# Design review: a minibinder against a DUF3024 domain-containing protein

Target, a DUF3024 domain-containing protein: MTPDDFERDVRAIVAAWAYICWIYLLDKTKRAVKMRLHIDNECFVQVYANLQKSLISYTLVLNRTRIYGRDYDGGKWHRHPYDAPESHDFSDEGSRETSLSEFLAEAQLILQASGIL

Starting binder: NRSAAEEALSVLERGMEAVSQDAGREEVQDFLWRFLEFLREAIAENPAALEIFKRRIERLLRENPGNPKIRDFLEQIRDNLDFIEAR

Here is the predicted structure of the unmutated complex.
């Protein structure tokens, strides 16, 4: 999978999620891609993939602060839970393989519960 | 009193000028956001607005080959027009 393929796949997935209003491509190199899937100027899901290192990061950002996240690093997933975003959750739920679609579903629920959506 | 399409065009022109003057990333993203908000309103008023702006963006890309920052800004807009269309 190339960075171009990854970007195309992200754009196709995000089209199904009405709460994402616009997409900003921050950076794309031969090895990596960083994108922001914006709900508004202060709220977005940041997607980072380093395809050489097999590294994926999904981050829900609100007012310049990570409030939720899931990362794939070193062959394992972990979560930055909403109630403790600075912690690393390696429990069964925190280490569960998570697609972008699944992350977007989680992010939507968090934003709804927070009154943002 | 300006229409949503006229507001979108005004934001596009000001965004291009700001980019040509080396506006920072936050300012560029704000122009993109504002453009897309006015464009969505314009499309709600007249669905043909999407195709009109797609043609405008393609023309602007052809007219501005030598500035990477302007080209990047216009490509971000084009990609978001495609995103809106795909929905």
């Amino acid at each position: 999978m190339t960075p171009d393929d990854f970007e195309r796949d992200v754009r196709a997935i995000v089209a199904a999620w009405a709460y994402i209003c616009w997409i900003y491509l921050l950076d794309k190199t031969k090895r990596a891609v960083k994108m922001r899937l914006h709900i508004d100027n202060e709220c977005f899901v940041q997607v980072y993939a380093n395809l050489q290192k097999s590294l994926i990061s999904y981050t829900l950002v609100l007012n310049r602060t990570r409030i939720y996240g899931r990362d794939y690093d070193g062959g394992k997933w972990h979560r930055h839970p909403y109630d403790a975003p600075e912690s690393h959750d390696f429990s069964d739920e925190g280490s569960r393989e998570t697609s972008l679609s699944e992350f977007l579903a989680e992010a939507q629920l968090i934003l709804q519960a927070s009154g943002i959506l | 009193n300006r229409s949503a399409a006229e507001e979108a065009l005004s934001v596009l022109e000001r965004g291009m000028e700001a980019v040509s003057q080396d506006a920072g990333r936050e300012e560029v993203q704000d122009f993109l956001w504002r453009f897309l908000e006015f464009l969505r309103e314009a499309i709600a008023e007249n669905p043909a607005a999407l195709e009109i702006f797609k043609r405008r963006i393609e023309r602007l890309l052809r007219e501005n080959p030598g500035n990477p920052k302007i080209r990047d800004f216009l490509e971000q807009i084009r990609d978001n027009l495609d995103f809106i269309e795909a929905r």

All structures and binding outcomes here are predictions drawn from modelled interfaces, not measurements.

## Alanine in place of Leu36, glutamate in place of Asp79, phenylalanine in place of Arg87

In the starting binder, the initial reference, Leu36 on helix 2 rests on target Trp22. Asp79 on helix 4 forms a salt bridge with target Arg11, and the terminal Arg87 hydrogen-bonds to the target backbone at Trp17 and Ile20. These mutations are predicted to make the binder far inferior to the reference, which stays.

Ala36 still meets target Trp22, but Glu79 only grazes Arg11, and Phe87 touches target Ala18 without bonding to the backbone. The lost polar contacts probably contribute, though no single mutation can be blamed.

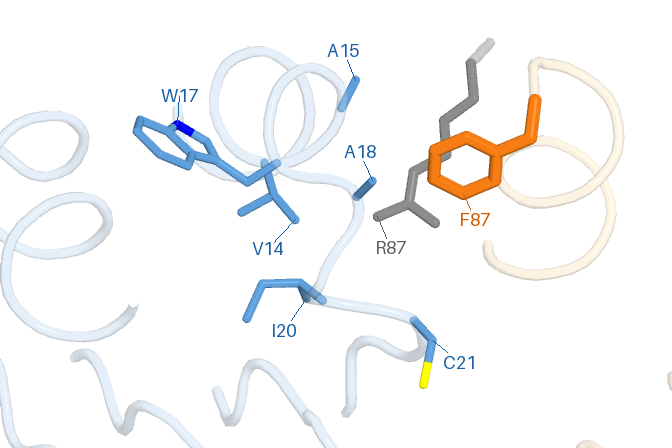
Phenylalanine in place of Arg87 near target Trp17, Ala18 and Ile20, with the old side chain gray, the new one orange and target residues blue. Each close-up shows one of several predicted models, with close polar atoms joined by dashes; only those that persist from model to model count as bonds in the text.

## Aspartate in place of Arg25

Binder Arg25, on helix 2, lies against target Tyr24 and Leu26. Predicted binding is enhanced by the mutation, and this mutant becomes the reference.

Asp25 keeps both neighbours and adds a hydrogen bond to Tyr24. Binder Val28 now meets Tyr24 as Leu32 leaves it, while binder Glu26 and Gln29 engage target Arg36. A short hydrogen-bond acceptor seems to suit the tyrosine, and removing a positive charge may ease the approach to Arg36.

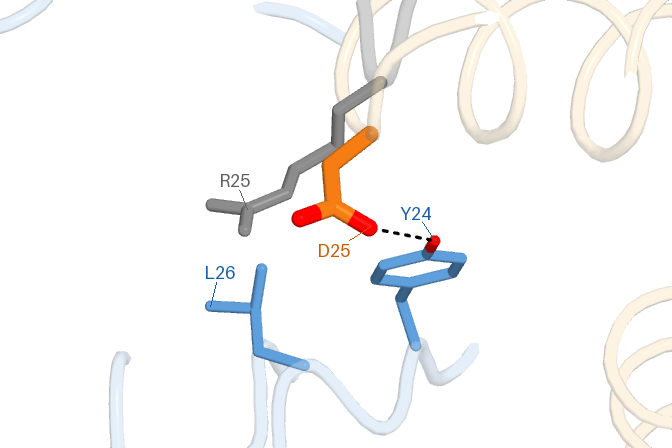
Aspartate in place of Arg25, beside target Tyr24 and Leu26.

## Glutamine in place of Asp25, glutamate in place of Asp79, tyrosine in place of Phe83

Binder Asp25 bonds to target Tyr24, Asp79 pairs with target Arg11, and Phe83 on helix 4 covers a hydrophobic patch around target Val14, Ala15 and Ile23. With these mutations installed, the binder is expected to prove inferior, so the reference stands.

Gln25 bonds to the target backbone at Leu26 and Tyr83 at Ile20. However, position 25 leaves Tyr24, the salt bridge disappears, and binder Arg87 loses its bond to target Trp17. The new bonds apparently fail to compensate.

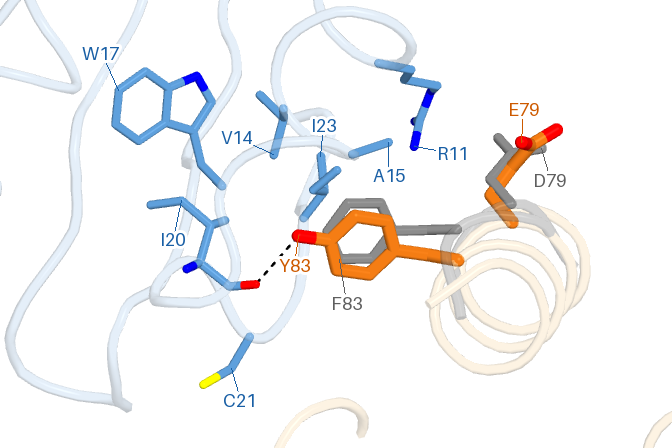
Tyrosine in place of Phe83 and glutamate in place of Asp79, near target Arg11, Val14, Ile20 and Ile23.

## Glutamate in place of Asp82

Binder Asp82, on helix 4, has no lasting contact with the target. Predicted binding with glutamate holds, and the reference is unchanged. Glu82 also stays clear of the target, which probably explains why the extra length matters little.

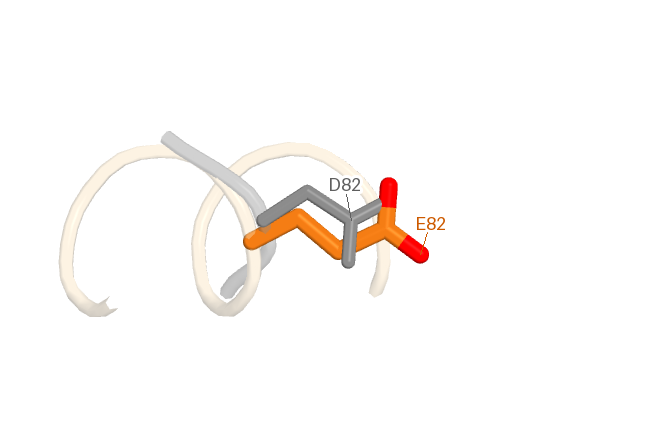
Glutamate in place of Asp82, with no target residue close enough to draw.

## Serine in place of Gln29, glycine in place of Trp33, tyrosine in place of Asn64

On binder helix 2, Gln29 touches target Trp22 and Tyr24 and bonds to Arg36 and His38, while Trp33 lies against target Trp22 and Asn41. Binder Asn64 sits in a loop outside the interface. This mutant is predicted to bind more strongly and becomes the reference.

Ser29 hydrogen-bonds to target Trp22 and His38, Gly33 hardly reaches Trp22, and Tyr64 finds no partner. Binder Glu26 switches its salt bridge from target Arg36 to Arg64. Smaller side chains may let the helix settle better against the target's strands, although the individual effects are unresolved.

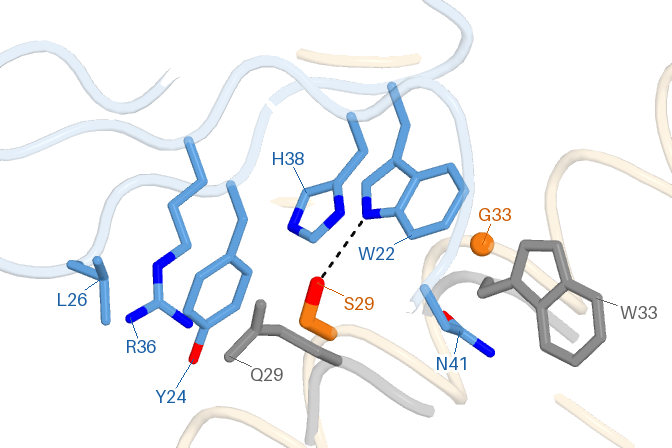
Serine in place of Gln29 and glycine in place of Trp33, facing target Trp22, Tyr24, His38 and Asn41.

## Leucine in place of Arg2, asparagine in place of Tyr64, asparagine in place of Gln76

Binder loop residues Arg2 and Tyr64 have no stable target contacts. Gln76, on helix 4, touches target Tyr24 and Leu25 and bonds to the Leu25 backbone. In predicted binding, the mutations leave the binder on par with the reference, and they are not kept.

Asn76 preserves the backbone bond, suggesting that a shorter amide can serve. Binder Asp25 loses target Tyr24, perhaps offset by new packing from binder Leu32 and Asn80. The reversal at binder position 64 suggests that tyrosine contributes little there.

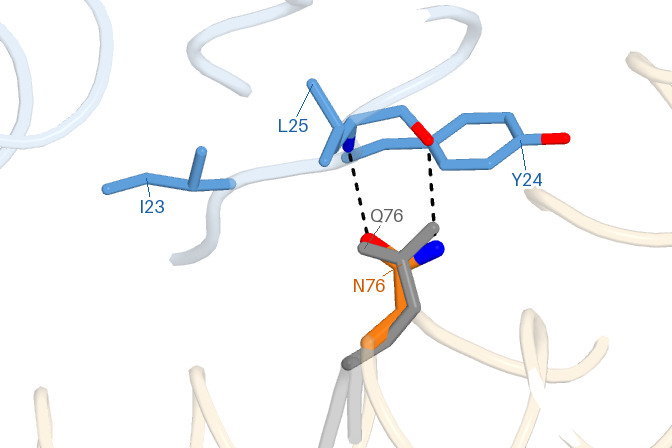
Asparagine in place of Gln76, beside target Ile23, Tyr24 and Leu25.

## Serine in place of Asp30, leucine in place of Phe83

Binder Asp30, on helix 2, bonds to target Asn41, and Phe83 covers target Val14, Ala15, Ile20 and Ile23. Modelled binding is enhanced by the pair, which is carried forward as the reference.

Ser30 keeps the Asn41 bond, and Leu83 keeps the patch apart from Ile20. Binder Arg87 gains bonds to the backbone of target Val14 and Ala15, and binder Asn80 settles on target Trp22. The smaller leucine may let the end of helix 4 sit closer, but serine could share the credit.

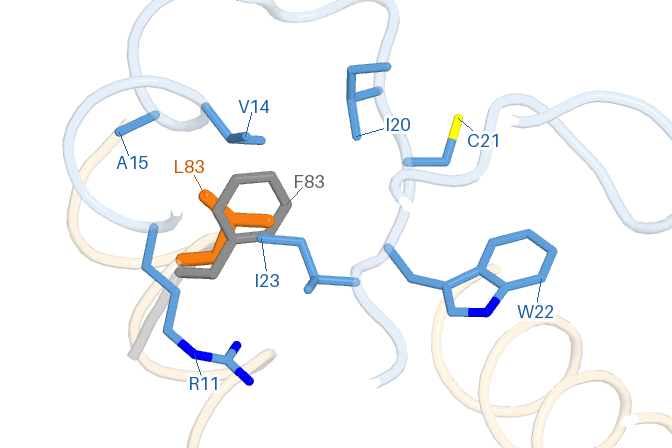
Leucine in place of Phe83, among target Val14, Ala15, Ile20 and Ile23.

## Tryptophan in place of Arg40, tyrosine in place of Asp79, leucine in place of Arg87

Binder Arg40, on helix 2, bonds to the backbone of target Cys21. Asp79 pairs with target Arg11, and Arg87 bonds to the target backbone at Val14, Ala15, Trp17 and Ile20. With these mutations installed, the binder is expected to prove far inferior, and they are dropped.

Trp40 finds no stable partner, Tyr79 touches Arg11 without a salt bridge, and Leu87 merely brushes Ala15. Leucine's side chain cannot donate hydrogen bonds to backbone carbonyls, a likely part of the loss.

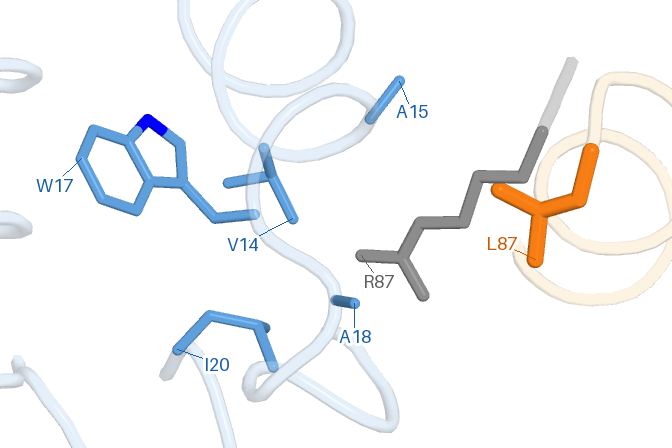
Leucine in place of Arg87, near target Val14, Ala15, Trp17 and Ile20.

## Histidine in place of Gly33, asparagine in place of Gln76

Binder Gly33 only skims target Trp22, while Gln76 lies along target Tyr24 and Leu25. Predicted binding with this pair worsens, so the reference stays.

His33 meets Trp22 and bonds to target Asn41, but binder Ser30 loses its own Asn41 bond and Ser29 its backbone bond with Trp22. Since Asn76 is tolerated in an earlier mutant and again bonds to Leu25, added bulk at position 33 is the likelier cause.

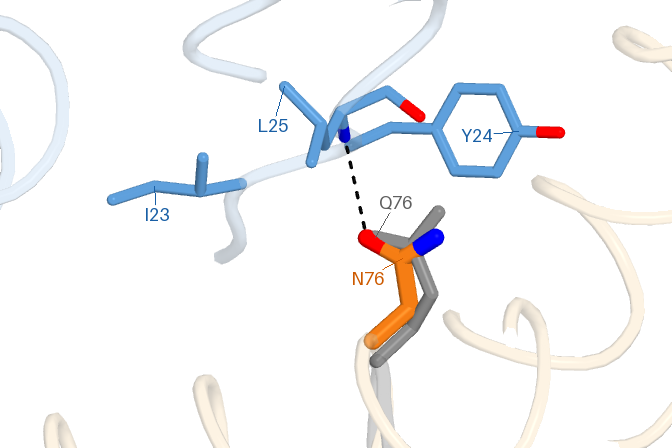
Asparagine in place of Gln76, with target Ile23, Tyr24 and Leu25.

## Glutamine in place of Ser30

Binder Ser30 hydrogen-bonds to Asn41 in a target loop. The glutamine mutant is predicted to bind about as strongly, and serine is retained. Gln30 rests against Asn41 without the bond, which suggests that this bond is replaceable.

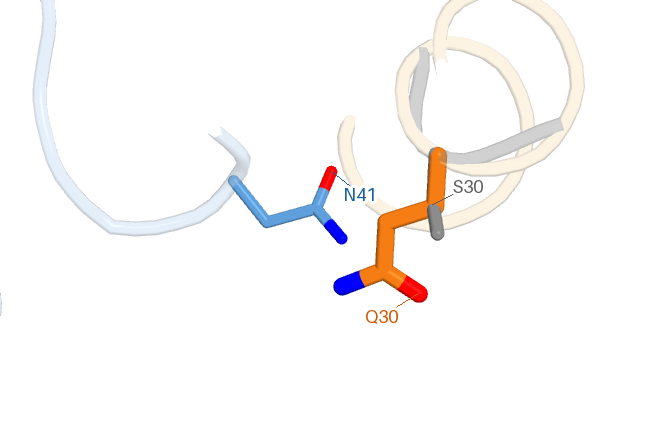
Glutamine in place of Ser30, next to target Asn41.

## Glutamate in place of Asp25, valine in place of Arg40, methionine in place of Gln76

Binder Asp25 bonds to target Tyr24, while Arg40 and Gln76 bond to the target backbone at Cys21 and Leu25 respectively. The mutations are predicted to make the binder inferior to the reference and are set aside.

All these bonds vanish, although Glu25 and Met76 still touch Tyr24. Methionine lacks the amide that glutamine and asparagine offer the backbone, a plausible cost that cannot be separated from the others.

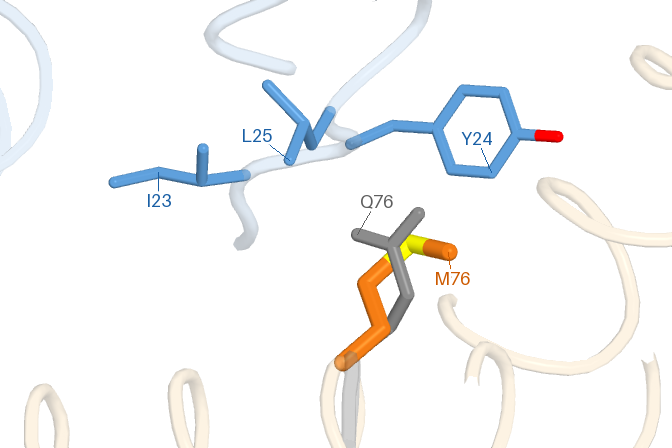
Methionine in place of Gln76, alongside target Ile23, Tyr24 and Leu25.

## Alanine in place of Leu32

Binder Leu32, on helix 2, presses against target Trp22. Computed binding is greatly diminished by this single mutation, so leucine stays.

Ala32 contacts target Tyr24 instead, and binder Asp25 loses its hold on target Tyr24 and Leu26. A methyl group is probably too small to support the helix on the tryptophan ring, so neighbouring contacts shift too.

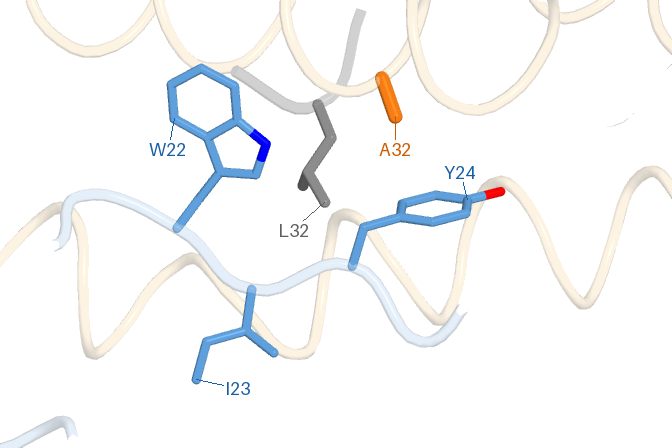
Alanine in place of Leu32, facing target Trp22, Ile23 and Tyr24.

## Methionine in place of Leu36, valine in place of Gln76, aspartate in place of Leu83

Binder Leu36 touches target Trp22, Gln76 bonds to target Leu25, and Leu83 covers target Val14, Ala15 and Ile23. With these mutations installed, the binder is expected to prove much weaker, and the reference stands.

Met36 retains Trp22, but Val76 loses the backbone bond and most of its packing. Asp83 leaves the hydrophobic patch for a salt bridge with target Arg11, probably a poor trade for nonpolar cover.

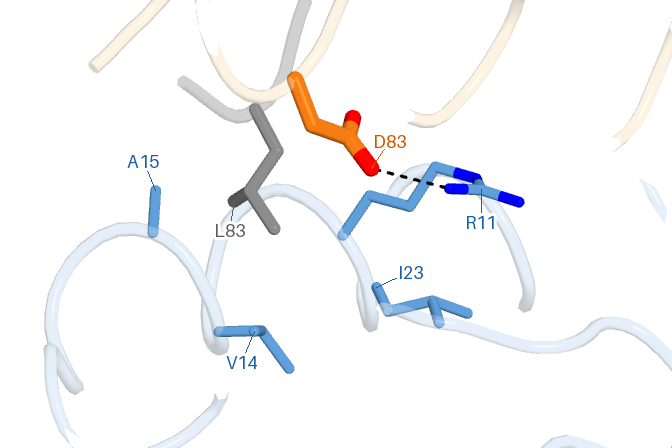
Aspartate in place of Leu83, near target Arg11, Val14, Ala15 and Ile23.

## Glycine in place of Ser29, valine in place of Leu32

Binder Ser29 bonds to target Trp22 and His38, and Leu32 rests on that same tryptophan. Predicted binding with the pair worsens, and neither is kept.

Gly29 loses those bonds, Val32 moves to target Tyr24, and binder Ser30 releases target Asn41. Glycine has no hydroxyl and can loosen a helix, either of which may contribute.

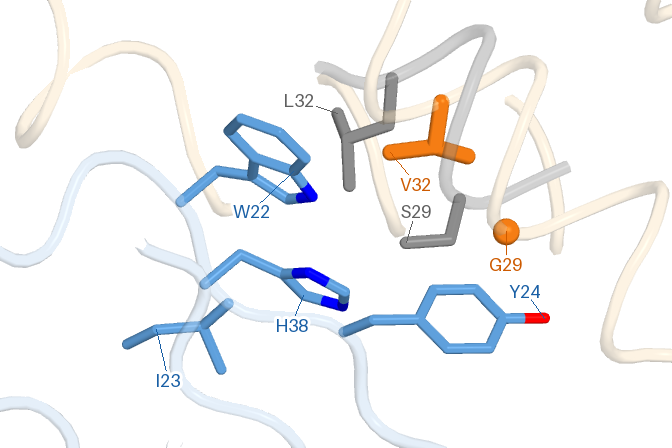
Glycine in place of Ser29 and valine in place of Leu32, by target Trp22, Tyr24 and His38.

## Tryptophan in place of Asp25, serine in place of Val28, tryptophan in place of Ser29

Binder Asp25, Val28 and Ser29 all meet target Tyr24 from helix 2. This mutant is predicted to bind less strongly, leaving the reference unchanged.

Trp25 touches only target Leu26, Ser28 stays on Tyr24, and Trp29 spreads over target Tyr24, Arg36 and His38. The aromatic packing apparently cannot replace the hydrogen bonds made by the small polar residues.

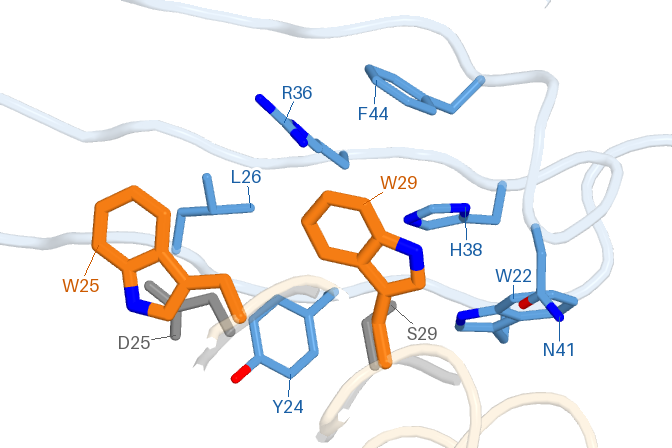
Tryptophan in place of both Ser29 and Asp25, near target Tyr24, Leu26, Arg36 and His38.

## Methionine in place of Arg40, aspartate in place of Asn80

Binder Arg40 bonds to target Cys21. Asn80, on helix 4, touches target Trp22 and bonds to the Ile23 backbone. The mutations are predicted to make the binder far inferior to the reference and are discarded.

The modelled complex is too uncertain to show new contacts. One possibility is that the target backbone needs asparagine's hydrogen-bond donor, which aspartate lacks.

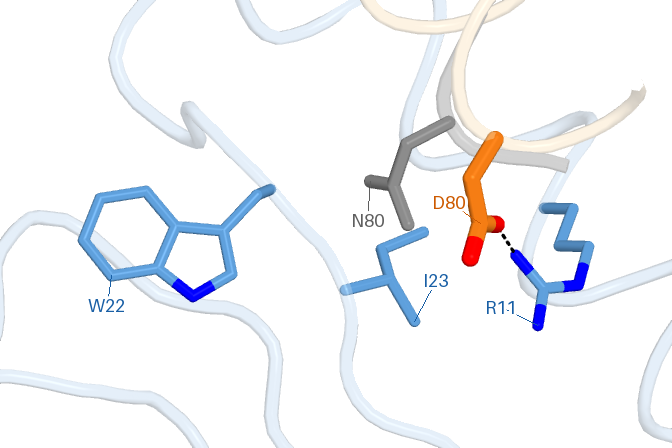
Aspartate in place of Asn80, with target Arg11, Trp22 and Ile23.

## Valine in place of Leu32, valine in place of Arg40

Binder Leu32 lies on target Trp22, and Arg40 reaches the backbone of target Cys21. Predicted binding is essentially unaffected by the pair, and the reference stays.

Val32 keeps Trp22 here, while Val40 makes no lasting contact. The Arg40 bond therefore looks dispensable and valine adequate at position 32. This points toward Gly29 and Asp80 as the main liabilities in their respective mutants.

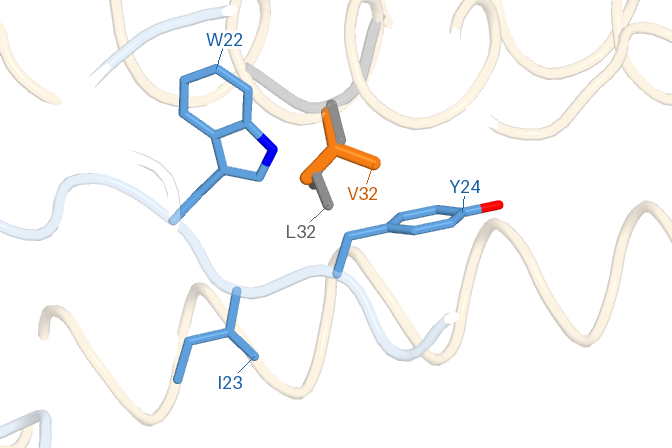
Valine in place of Leu32, beside target Trp22, Ile23 and Tyr24.

## The best design and what the target wants

The best design has aspartate in place of Arg25, serine in place of both Gln29 and Asp30, glycine in place of Trp33, tyrosine in place of Asn64 and leucine in place of Phe83. It is predicted to bind far better than the starting binder, with a confidently modelled interface.

Final binder: NRSAAEEALSVLERGMEAVSQDAGDEEVSSFLGRFLEFLREAIAENPAALEIFKRRIERLLREYPGNPKIRDFLEQIRDNLDLIEAR

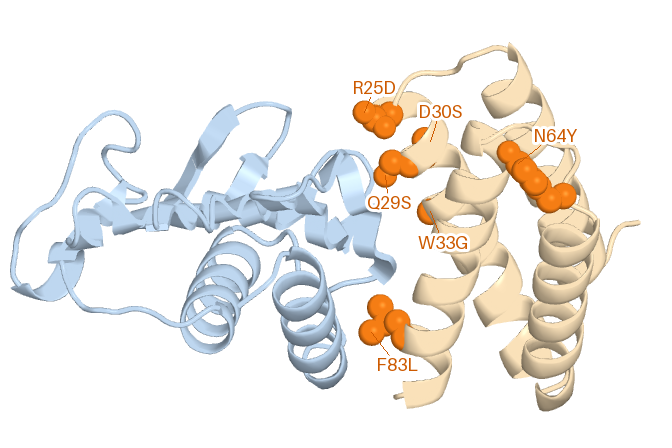
The whole final complex, with the target pale blue, the binder pale orange and side chains that differ from the start as orange spheres.

On binder helix 2, the predictions favor a close fit around target Trp22 and Tyr24. That means aspartate at 25, a small hydrogen-bonding residue such as serine at 29, and little bulk at 33. Position 32 needs an aliphatic side chain larger than alanine, and leucine at 36 adds packing on Trp22. Binder positions 30, 40, 64 and 82 appear more permissive.

On helix 4 and the binder's tail, they favor amides at 76 and 80 for the backbone of target Leu25 and Ile23, aspartate at 79 for target Arg11, leucine at 83 for the hydrophobic patch, and arginine at 87 for the backbone around target Trp17. These preferences come from combined mutations, so each is less certain alone.

The predictions argue against bulky aromatics at binder positions 25, 29 and 33, a negative charge at 80 or 83, and nonpolar replacements for the backbone-bonding side chains at 76 and 87.